Student: The target is a DUF1697 domain-containing protein from Moraxella bovoculi, with this sequence: MTRYALLLRGVNMMGKNTLVMSRFVQDLTGLGLYNVSHYINSGNVFFDSNRAVVDLYACIQECLAEKHGLGMDFVLVSSDVLHDEWRNLPAFWHDDNLKKEVLFFMPNFDVDGFVALASDWQLKNECLYIGRTAIFWASAKNGSVYRHELIKPKLLKNLSIRNAKTFNAIFDFL

The starting design is a 67-residue minibinder: MALSRAEQQQVYLRAAILYLRGDREEARRLLARLLRDHPDFFSHPSEHRIYIKVALELFAEVARERR

Structure prediction before any mutation:
Amino acid sequence: MTRYALLLRGVNMMGKNTLVMSRFVQDLTGLGLYNVSHYINSGNVFFDSNRAVVDLYACIQECLAEKHGLGMDFVLVSSDVLHDEWRNLPAFWHDDNLKKEVLFFMPNFDVDGFVALASDWQLKNECLYIGRTAIFWASAKNGSVYRHELIKPKLLKNLSIRNAKTFNAIFDFL
Amino acid sequence: MALSRAEQQQVYLRAAILYLRGDREEARRLLARLLRDHPDFFSHPSEHRIYIKVALELFAEVARERR
């Protein structure tokens, strides 16, 4: 039995992509997923399953589309992978004076294309860690140059953003 | 050749790109040269602004093999 984090993108934002989380949890339980729970309304869902990840992705995607009217990709990642990522975060991630965000990779995110793009960046007050599951971004100052690049539609359409507080809280459910 | 810290960082990032694209042996050779020519590059990780998991793992592998 594997524990999973299911991280949706852009749900319940400013009246868009409405998803009643308690209803969604009920629907996932009806699909045979175990110990289903959620954290806040931004699409952080947690469950146990022994099903193949490809089958999980397909059935969850169908549930979102058919029962909730949401045709979308999402992040589906195991607890073991997330815990390994957390243990390997660079020292800058533990600096409490920095503003920090986690940008999780959606299924079609082009990681090597992003590394090539970022290789020309001249970071000064920002740090990046390009991990297994996400881009981890931090900054000493507001209004950071390269955060603006990360949130442009070309990149953002394949990234799911969480702040550091939400990211840390996810581990209470895994 | 003496590379600046910025130039050393670019070599490191290039190796990561090569590795991700499947050119693992070229990536290993590039990192081995970087480690040979600038053995202190990896001693100061707080000076690097961009970290890449696969490049950190490849660096550790190359460093172990040099021993």
């Amino acid at each position: 039995m594997t524990r999973y984090a299911l991280l949706l993108r852009g749900v319940n934002m400013m009246g868009k992509n409405t998803l009643v989380m308690s209803r969604f949890v009920q629907d996932l339980t009806g699909l045979g997923l175990y110990n289903v729970s959620h954290y806040i309304n931004s699409g952080n869902v947690f469950f146990d399953s022994n099903r193949a990840v490809v089958d999980l992705y397909a059935c969850i995607q169908e549930c979102l589309a058919e029962k909730h009217g949401l045709g979308m990709d999402f992040v589906l990642v195991s607890s073991d992978v997330l815990h390994d990522e957390w243990r390997n975060l660079p020292a800058f991630w533990h600096d409490d004076n920095l503003k920090k965000e986690v940008l999780f990779f959606m299924p079609n995110f082009d990681v090597d294309g992003f590394v090539a793009l970022a290789s020309d960046w001249q970071l000064k007050n920002e740090c990046l860690y390009i991990g297994r599951t996400a881009i981890f971004w931090a900054s000493a100052k507001n209004g950071s140059v390269y955060r603006h690049e990360l949130i442009k539609p070309k990149l953002l359409k394949n990234l799911s953003i969480r702040n550091a507080k939400t990211f840390n809280a996810i581990f209470d459910f895994l | 050749m003496a590379l600046s810290r910025a130039e050393q960082q670019q070599v490191y990032l290039r190796a990561a790109i090569l590795y991700l694209r499947g050119d693992r042996e070229e990536a290993r050779r590039l990192l081995a040269r970087l480690l040979r020519d600038h053995p202190d590059f990896f001693s100061h990780p707080s000076e690097h602004r961009i970290y890449i998991k696969v490049a950190l793992e490849l660096f550790a592998e190359v460093a172990r093999e040099r021993r």

How does it sit on the target?

Tutor: All the structures and binding effects here come from computation, not measurement. On the binder's first helix, Gln10 and Leu13 meet target Ser119, Ile17 rests on Val115 and Ala116, and Leu20 lies against Asp112. Binder residues 49 to 53, running from a loop into the third helix, follow a target strand and form backbone hydrogen bonds with its Leu128 and Ile130.

Student: Binder Lys53 forms a salt bridge with target Asp84 and touches Tyr129, Gly131 and Arg132. What is expected of Lys53Gly?

Tutor: Binding is likely impaired relative to the start, and no reliable pose emerges. Glycine removes the charge and loosens the backbone, either of which could matter in this setting.

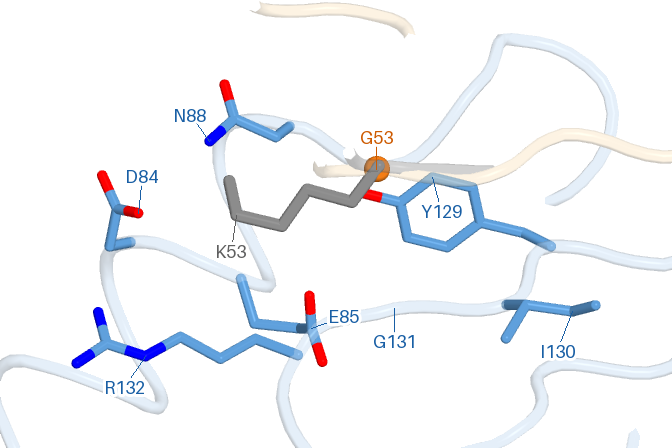
Lys53Gly near target Asp84, Tyr129 and Arg132, with the old side chain gray, the new one orange and target residues blue. Throughout, dashed lines are the polar contacts of just the one model drawn; the discussion ignores those that don't recur across predictions.

Student: Does Gln10Val + Lys53Leu weaken the interaction? It replaces that same lysine and the glutamine that hydrogen-bonds to the backbone of target Ser119.

Tutor: Yes, the predicted interaction weakens, and the binder's placement is uncertain. Neither new side chain can make the old polar contacts, though I can't apportion the loss between them.

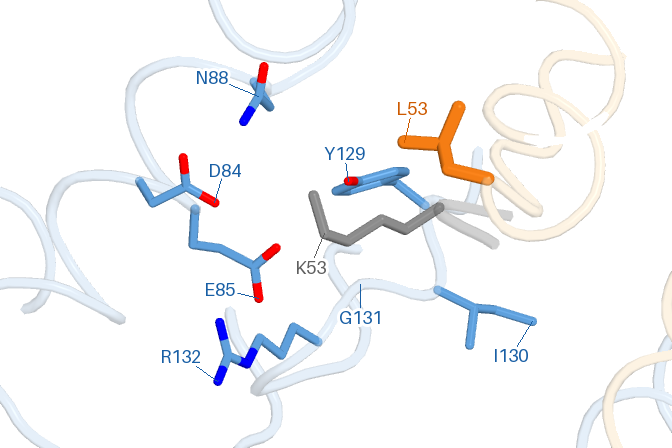
Lys53Leu, overlaid on the earlier pose, near target Asp84, Tyr129 and Arg132.

Student: Leu20 touches target Asp112, Ile50 touches Ala118 and Leu123, and Ile52 touches Val115 and Ile130. Is Leu20Asp + Ile50Gln + Ile52Val a good or bad idea for binding?

Tutor: Bad, by the prediction: binding drops, with no dependable pose, so the starting design stays. Asp20 may repel target Asp112, and Gln50 puts a polar group against nonpolar side chains.

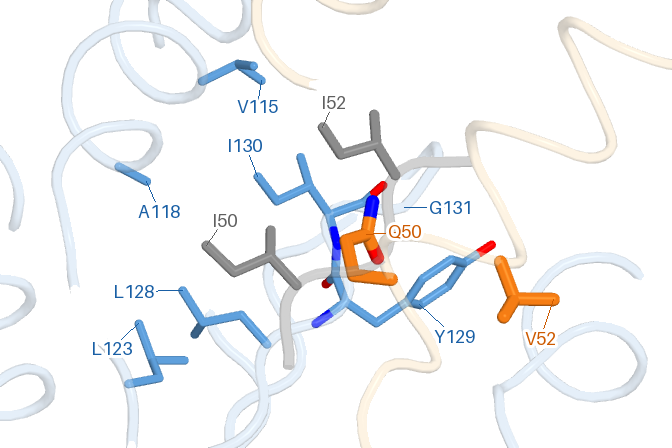
Ile50Gln and Ile52Val, overlaid on the earlier pose, near target Val115, Ala118, Leu123 and Ile130.

Student: Leu13 rests against target Ser119. Does Leu13Tyr gain or lose affinity?

Tutor: It gains a great deal of predicted affinity and becomes the best design so far. Tyr13 lies against the same serine, while binder Ile52 eases away from target Val115. The broad ring may cover this surface better, but the contacts alone don't explain so large a gain.

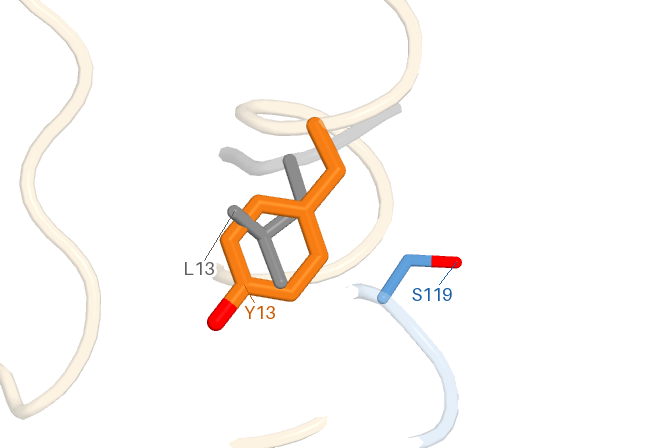
Leu13Tyr beside target Ser119.

Student: With Tyr13 in place, what is expected of Ile17His + Tyr51Met + Ile52Lys? Ile17 sits on target Val115 and Ala116, Tyr51 on Pro90, Phe92 and Tyr129, and Ile52 only grazes Val115 and Ile130.

Tutor: Binding is likely much impaired relative to the best design so far, and the complex can't be modelled reliably. Polar groups facing nonpolar surface and the loss of an aromatic ring could all contribute.

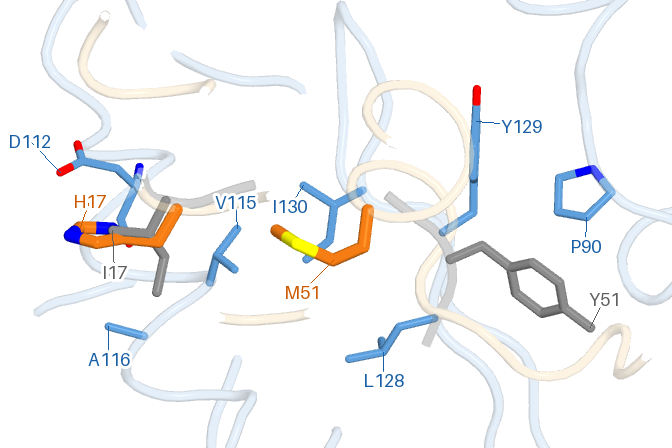
Tyr51Met and Ile17His, overlaid on the earlier pose, near target Pro90, Val115, Ala116 and Tyr129.

Student: Leu20 now touches target Val111 and Asp112, and binder Arg21 forms a salt bridge with that aspartate. Does Leu20His + Arg21Asp weaken the interaction?

Tutor: Yes, it is predicted to weaken sharply, leaving no clear pose. Like charges in place of a salt bridge are a plausible cause, although histidine may also fit less well than leucine.

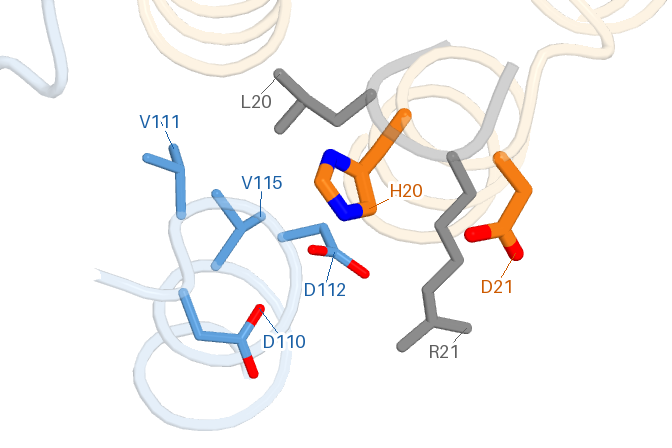
Leu20His and Arg21Asp, overlaid on the earlier pose, near target Val111 and Asp112.

Student: Ile17Gln + Arg21Asn + Tyr51Leu changes the residues lying on target Val115, Asp112 and Phe92, respectively. Good idea or bad?

Tutor: Bad for predicted binding, which falls steeply. Without a trustworthy pose, I can only infer that losing a nonpolar contact, a positive charge and a ring together costs too much.

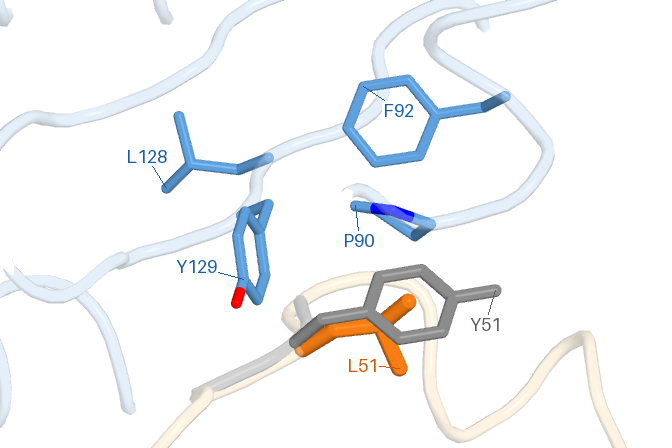
Tyr51Leu near target Pro90, Phe92, Leu128 and Tyr129.

Student: Tyr51 and Lys53 both touch target Tyr129, and the lysine pairs with Asp84. Does Tyr51Glu + Lys53Glu gain or lose affinity?

Tutor: It loses much of its computed affinity, and its position is unresolved. Glu51 would bring a charge to a largely nonpolar patch, while Glu53 may repel target Asp84.

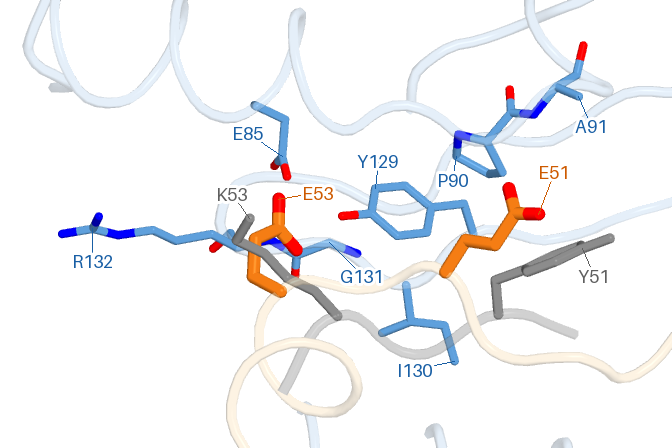
Lys53Glu and Tyr51Glu, overlaid on the earlier pose, near target Glu85, Pro90, Tyr129 and Arg132.

Student: What is the expectation for Ile17Val, which trims the side chain resting on target Val115 and Ala116?

Tutor: Binding is likely far weaker, with no convincing pose. Valine is still nonpolar and only one carbon smaller, which suggests that this contact depends on isoleucine's full reach.

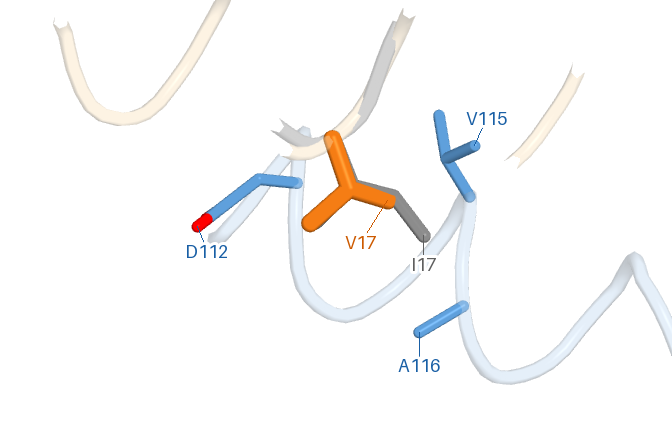
Ile17Val near target Asp112, Val115 and Ala116.

Student: Does Tyr13Ser, replacing the ring that lies on target Ser119, weaken the interaction?

Tutor: Yes, the modelled interaction is much weaker, and the binder has no settled placement. Serine also offers a hydroxyl, so tyrosine's value probably lies in its size, reach or flat surface.

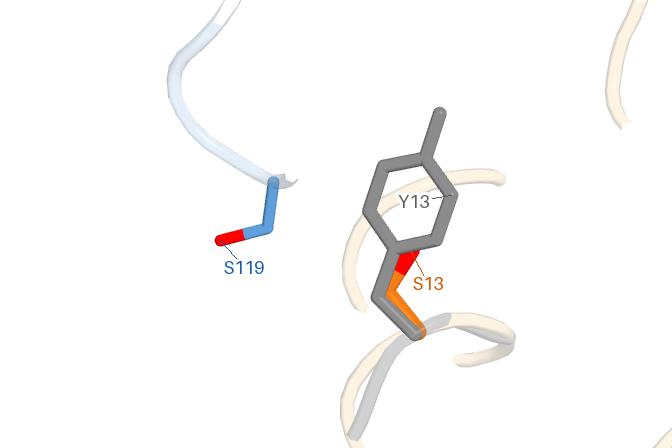
Tyr13Ser, overlaid on the earlier pose, beside target Ser119.

Student: Is Tyr13Gln + Arg49Tyr + Tyr51Lys a good or bad idea? Arg49 leans on target Leu123 and hydrogen-bonds to the backbones of Lys124 and Leu128. The tyrosines cover target Ser119 and the Phe92 patch.

Tutor: Bad, as modelled: binding drops heavily and no firm pose remains. Exchanging both existing rings for flexible polar chains may cost packing, but this step doesn't separate the three mutations.

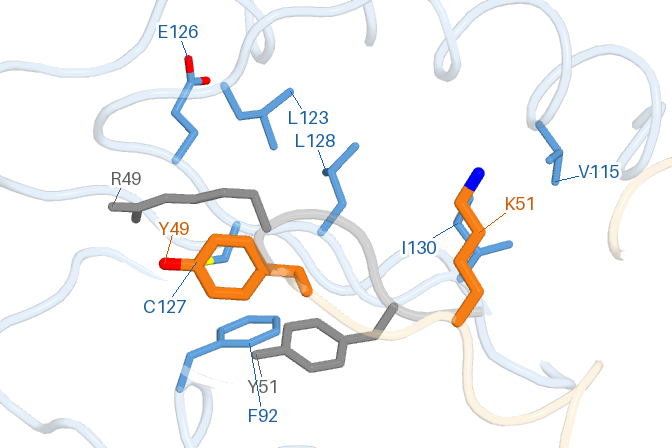
Arg49Tyr and Tyr51Lys, overlaid on the earlier pose, near target Phe92, Leu123 and Leu128.

Student: Tyr51 still lies on target Pro90, Phe92 and Tyr129, with Ile52 just brushing Val115 and Ile130. Does Tyr51Phe + Ile52Val gain or lose affinity?

Tutor: It gains predicted affinity, so both mutations join Tyr13 in the best design so far. Phe51 gives up target Pro90 but keeps Phe92, Tyr129 and the backbone hydrogen bonds, and Val52 settles against Val115. From this step alone, either mutation could be responsible.

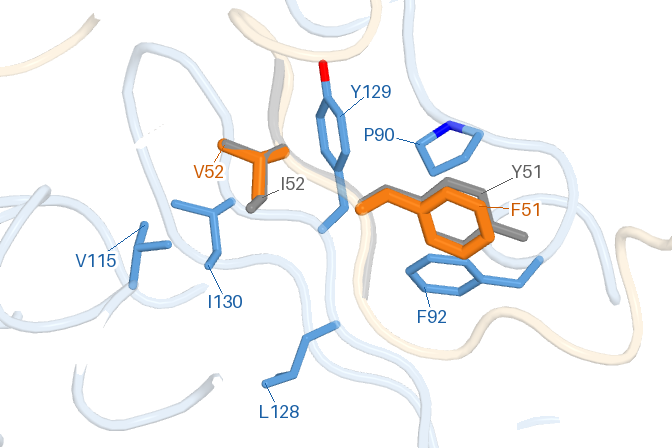
Tyr51Phe and Ile52Val near target Pro90, Phe92, Val115 and Tyr129.

Student: On that design, what is expected of Arg21Thr, at the salt bridge with target Asp112?

Tutor: Binding is likely severely impaired, and the pose becomes uncertain. This time position 21 changes alone. Threonine is short and neutral, so the arginine's charge and reach appear to matter, which also fits the variants carrying aspartate or asparagine.

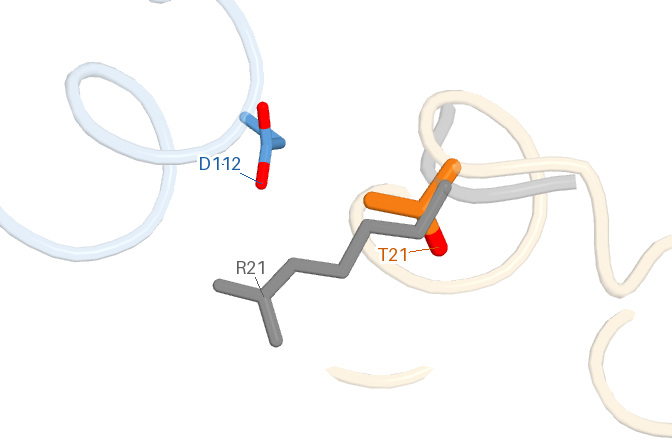
Arg21Thr, overlaid on the earlier pose, beside target Asp112.

Student: Does Tyr13Gln + Phe51Val + Lys53Arg weaken the interaction? Tyr13 covers target Ser119, Phe51 meets Phe92 and Tyr129, and Lys53 pairs with Asp84.

Tutor: Yes, greatly, according to the prediction, which gives no reliable arrangement. Arginine preserves the charge, so I suspect the two lost rings, though no mutation is isolated.

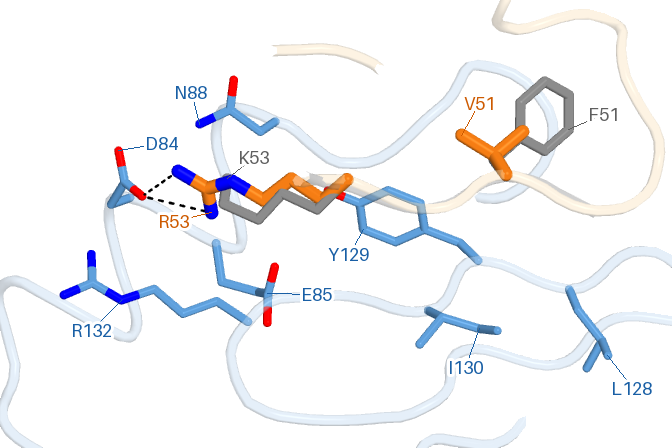
Lys53Arg and Phe51Val near target Asp84, Tyr129 and Arg132.

Student: Arg49 contacts target Leu123, Lys124 and Leu128, and Phe51 sits on Phe92 and Tyr129. Is Arg49Phe + Phe51Tyr good or bad for binding?

Tutor: Bad; computed binding drops a long way. Phe49 only skims target Leu128 and lacks the arginine's hydrogen bonds, while Tyr51 regains Pro90. Binder His48 now touches target Leu123 and hydrogen-bonds to its backbone, and binder Ile50 reaches Ile130, but these additions apparently don't compensate.

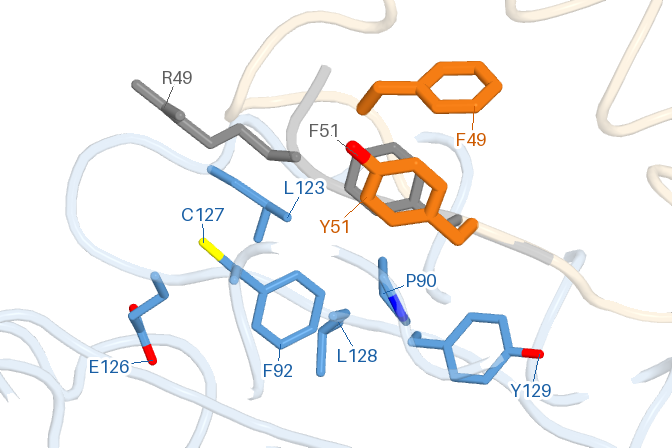
Phe51Tyr and Arg49Phe near target Pro90, Phe92, Leu123 and Leu128.

Student: Does Phe51Tyr alone, on that same patch of target Phe92 and Tyr129, gain or lose affinity?

Tutor: It loses predicted affinity, so Phe51 stays. Tyr51 keeps the contacts and adds target Pro90, so they don't explain the loss. Perhaps its hydroxyl is costly to shield from water. The drop is smaller than in the previous step, suggesting that Arg49Phe adds to the damage there.

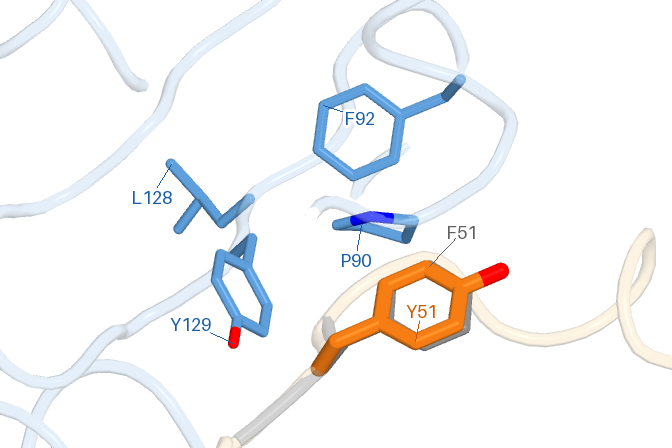
Phe51Tyr near target Pro90, Phe92, Leu128 and Tyr129.

Student: What is expected of Ile17Trp, at the contact with target Val115 and Ala116?

Tutor: Binding is likely far poorer, with no credible pose. Tryptophan is probably too bulky where the two helices meet. Since valine also fares badly, the site seems to need a close match in size.

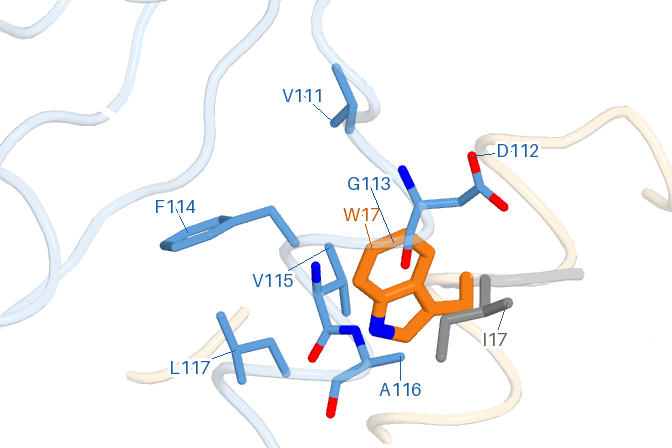
Ile17Trp, overlaid on the earlier pose, near target Asp112, Val115 and Ala116.

Student: Does Arg49Phe + Val52Ile + Lys53Gly weaken the interaction? Arg49 contacts target Leu123, Lys124 and Leu128, Val52 touches Val115, and Lys53 pairs with Asp84 while lying along Tyr129, Gly131 and Arg132.

Tutor: No, the predicted interaction tightens, and all three are kept. Ile52 touches both target Val115 and Ile130, Gly53 retains only the backbone hydrogen bond to Ile130, and Phe49 hardly reaches Leu123 and Leu128. Binder His48 gains hydrogen bonds to target Gln122 and the backbone of Leu123.

Lys53Gly and Arg49Phe both appear in earlier losses, so their effects seem to depend on their neighbours. Glycine may let this version of the loop settle differently, but no single mutation can take the credit.

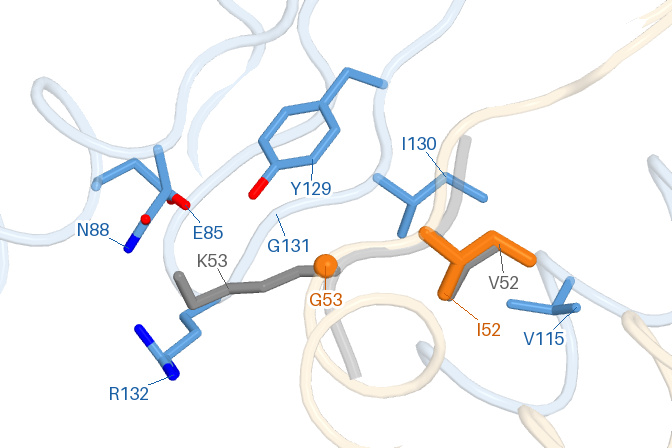
Lys53Gly and Val52Ile near target Val115, Tyr129, Ile130 and Arg132.

Student: Which design is best overall?

Tutor: The one carrying Leu13Tyr + Arg49Phe + Tyr51Phe + Lys53Gly, which is predicted to bind far better than the start: MALSRAEQQQVYYRAAILYLRGDREEARRLLARLLRDHPDFFSHPSEHFIFIGVALELFAEVARERR

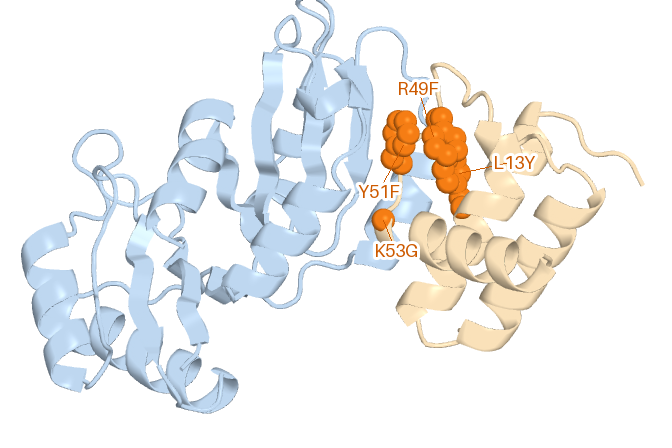
The whole final complex, with the target pale blue, the binder pale orange and the side chains that differ from the start as orange spheres.

Student: So what does this target want from a binder?

Tutor: On the binder's first helix, the predictions favor a broad ring, Tyr13, over target Ser119, a closely fitting Ile17 on Val115 and Ala116, and a long, positive Arg21 against Asp112. Single mutations support all three. Gln10 and Leu20 add a hydrogen bond and packing, although neither is changed alone.

Along the target strand, they favor backbone pairing with Leu128 and Ile130, surrounded by nonpolar binder side chains: Ile50, Ile52 and a ring at 51, preferably phenylalanine, against target Pro90, Phe92 and Tyr129. Polar contacts flank this stretch, with binder His48 bonding to target Gln122 and binder Glu57 forming a salt bridge with Arg132. Positions 49 and 53 are best judged together with their neighbours.

The predictions argue against shrinking or enlarging Ile17, removing the rings at 13 or 51, giving up Arg21, putting polar groups on the nonpolar patches, and placing acidic side chains near target Asp112 or Asp84.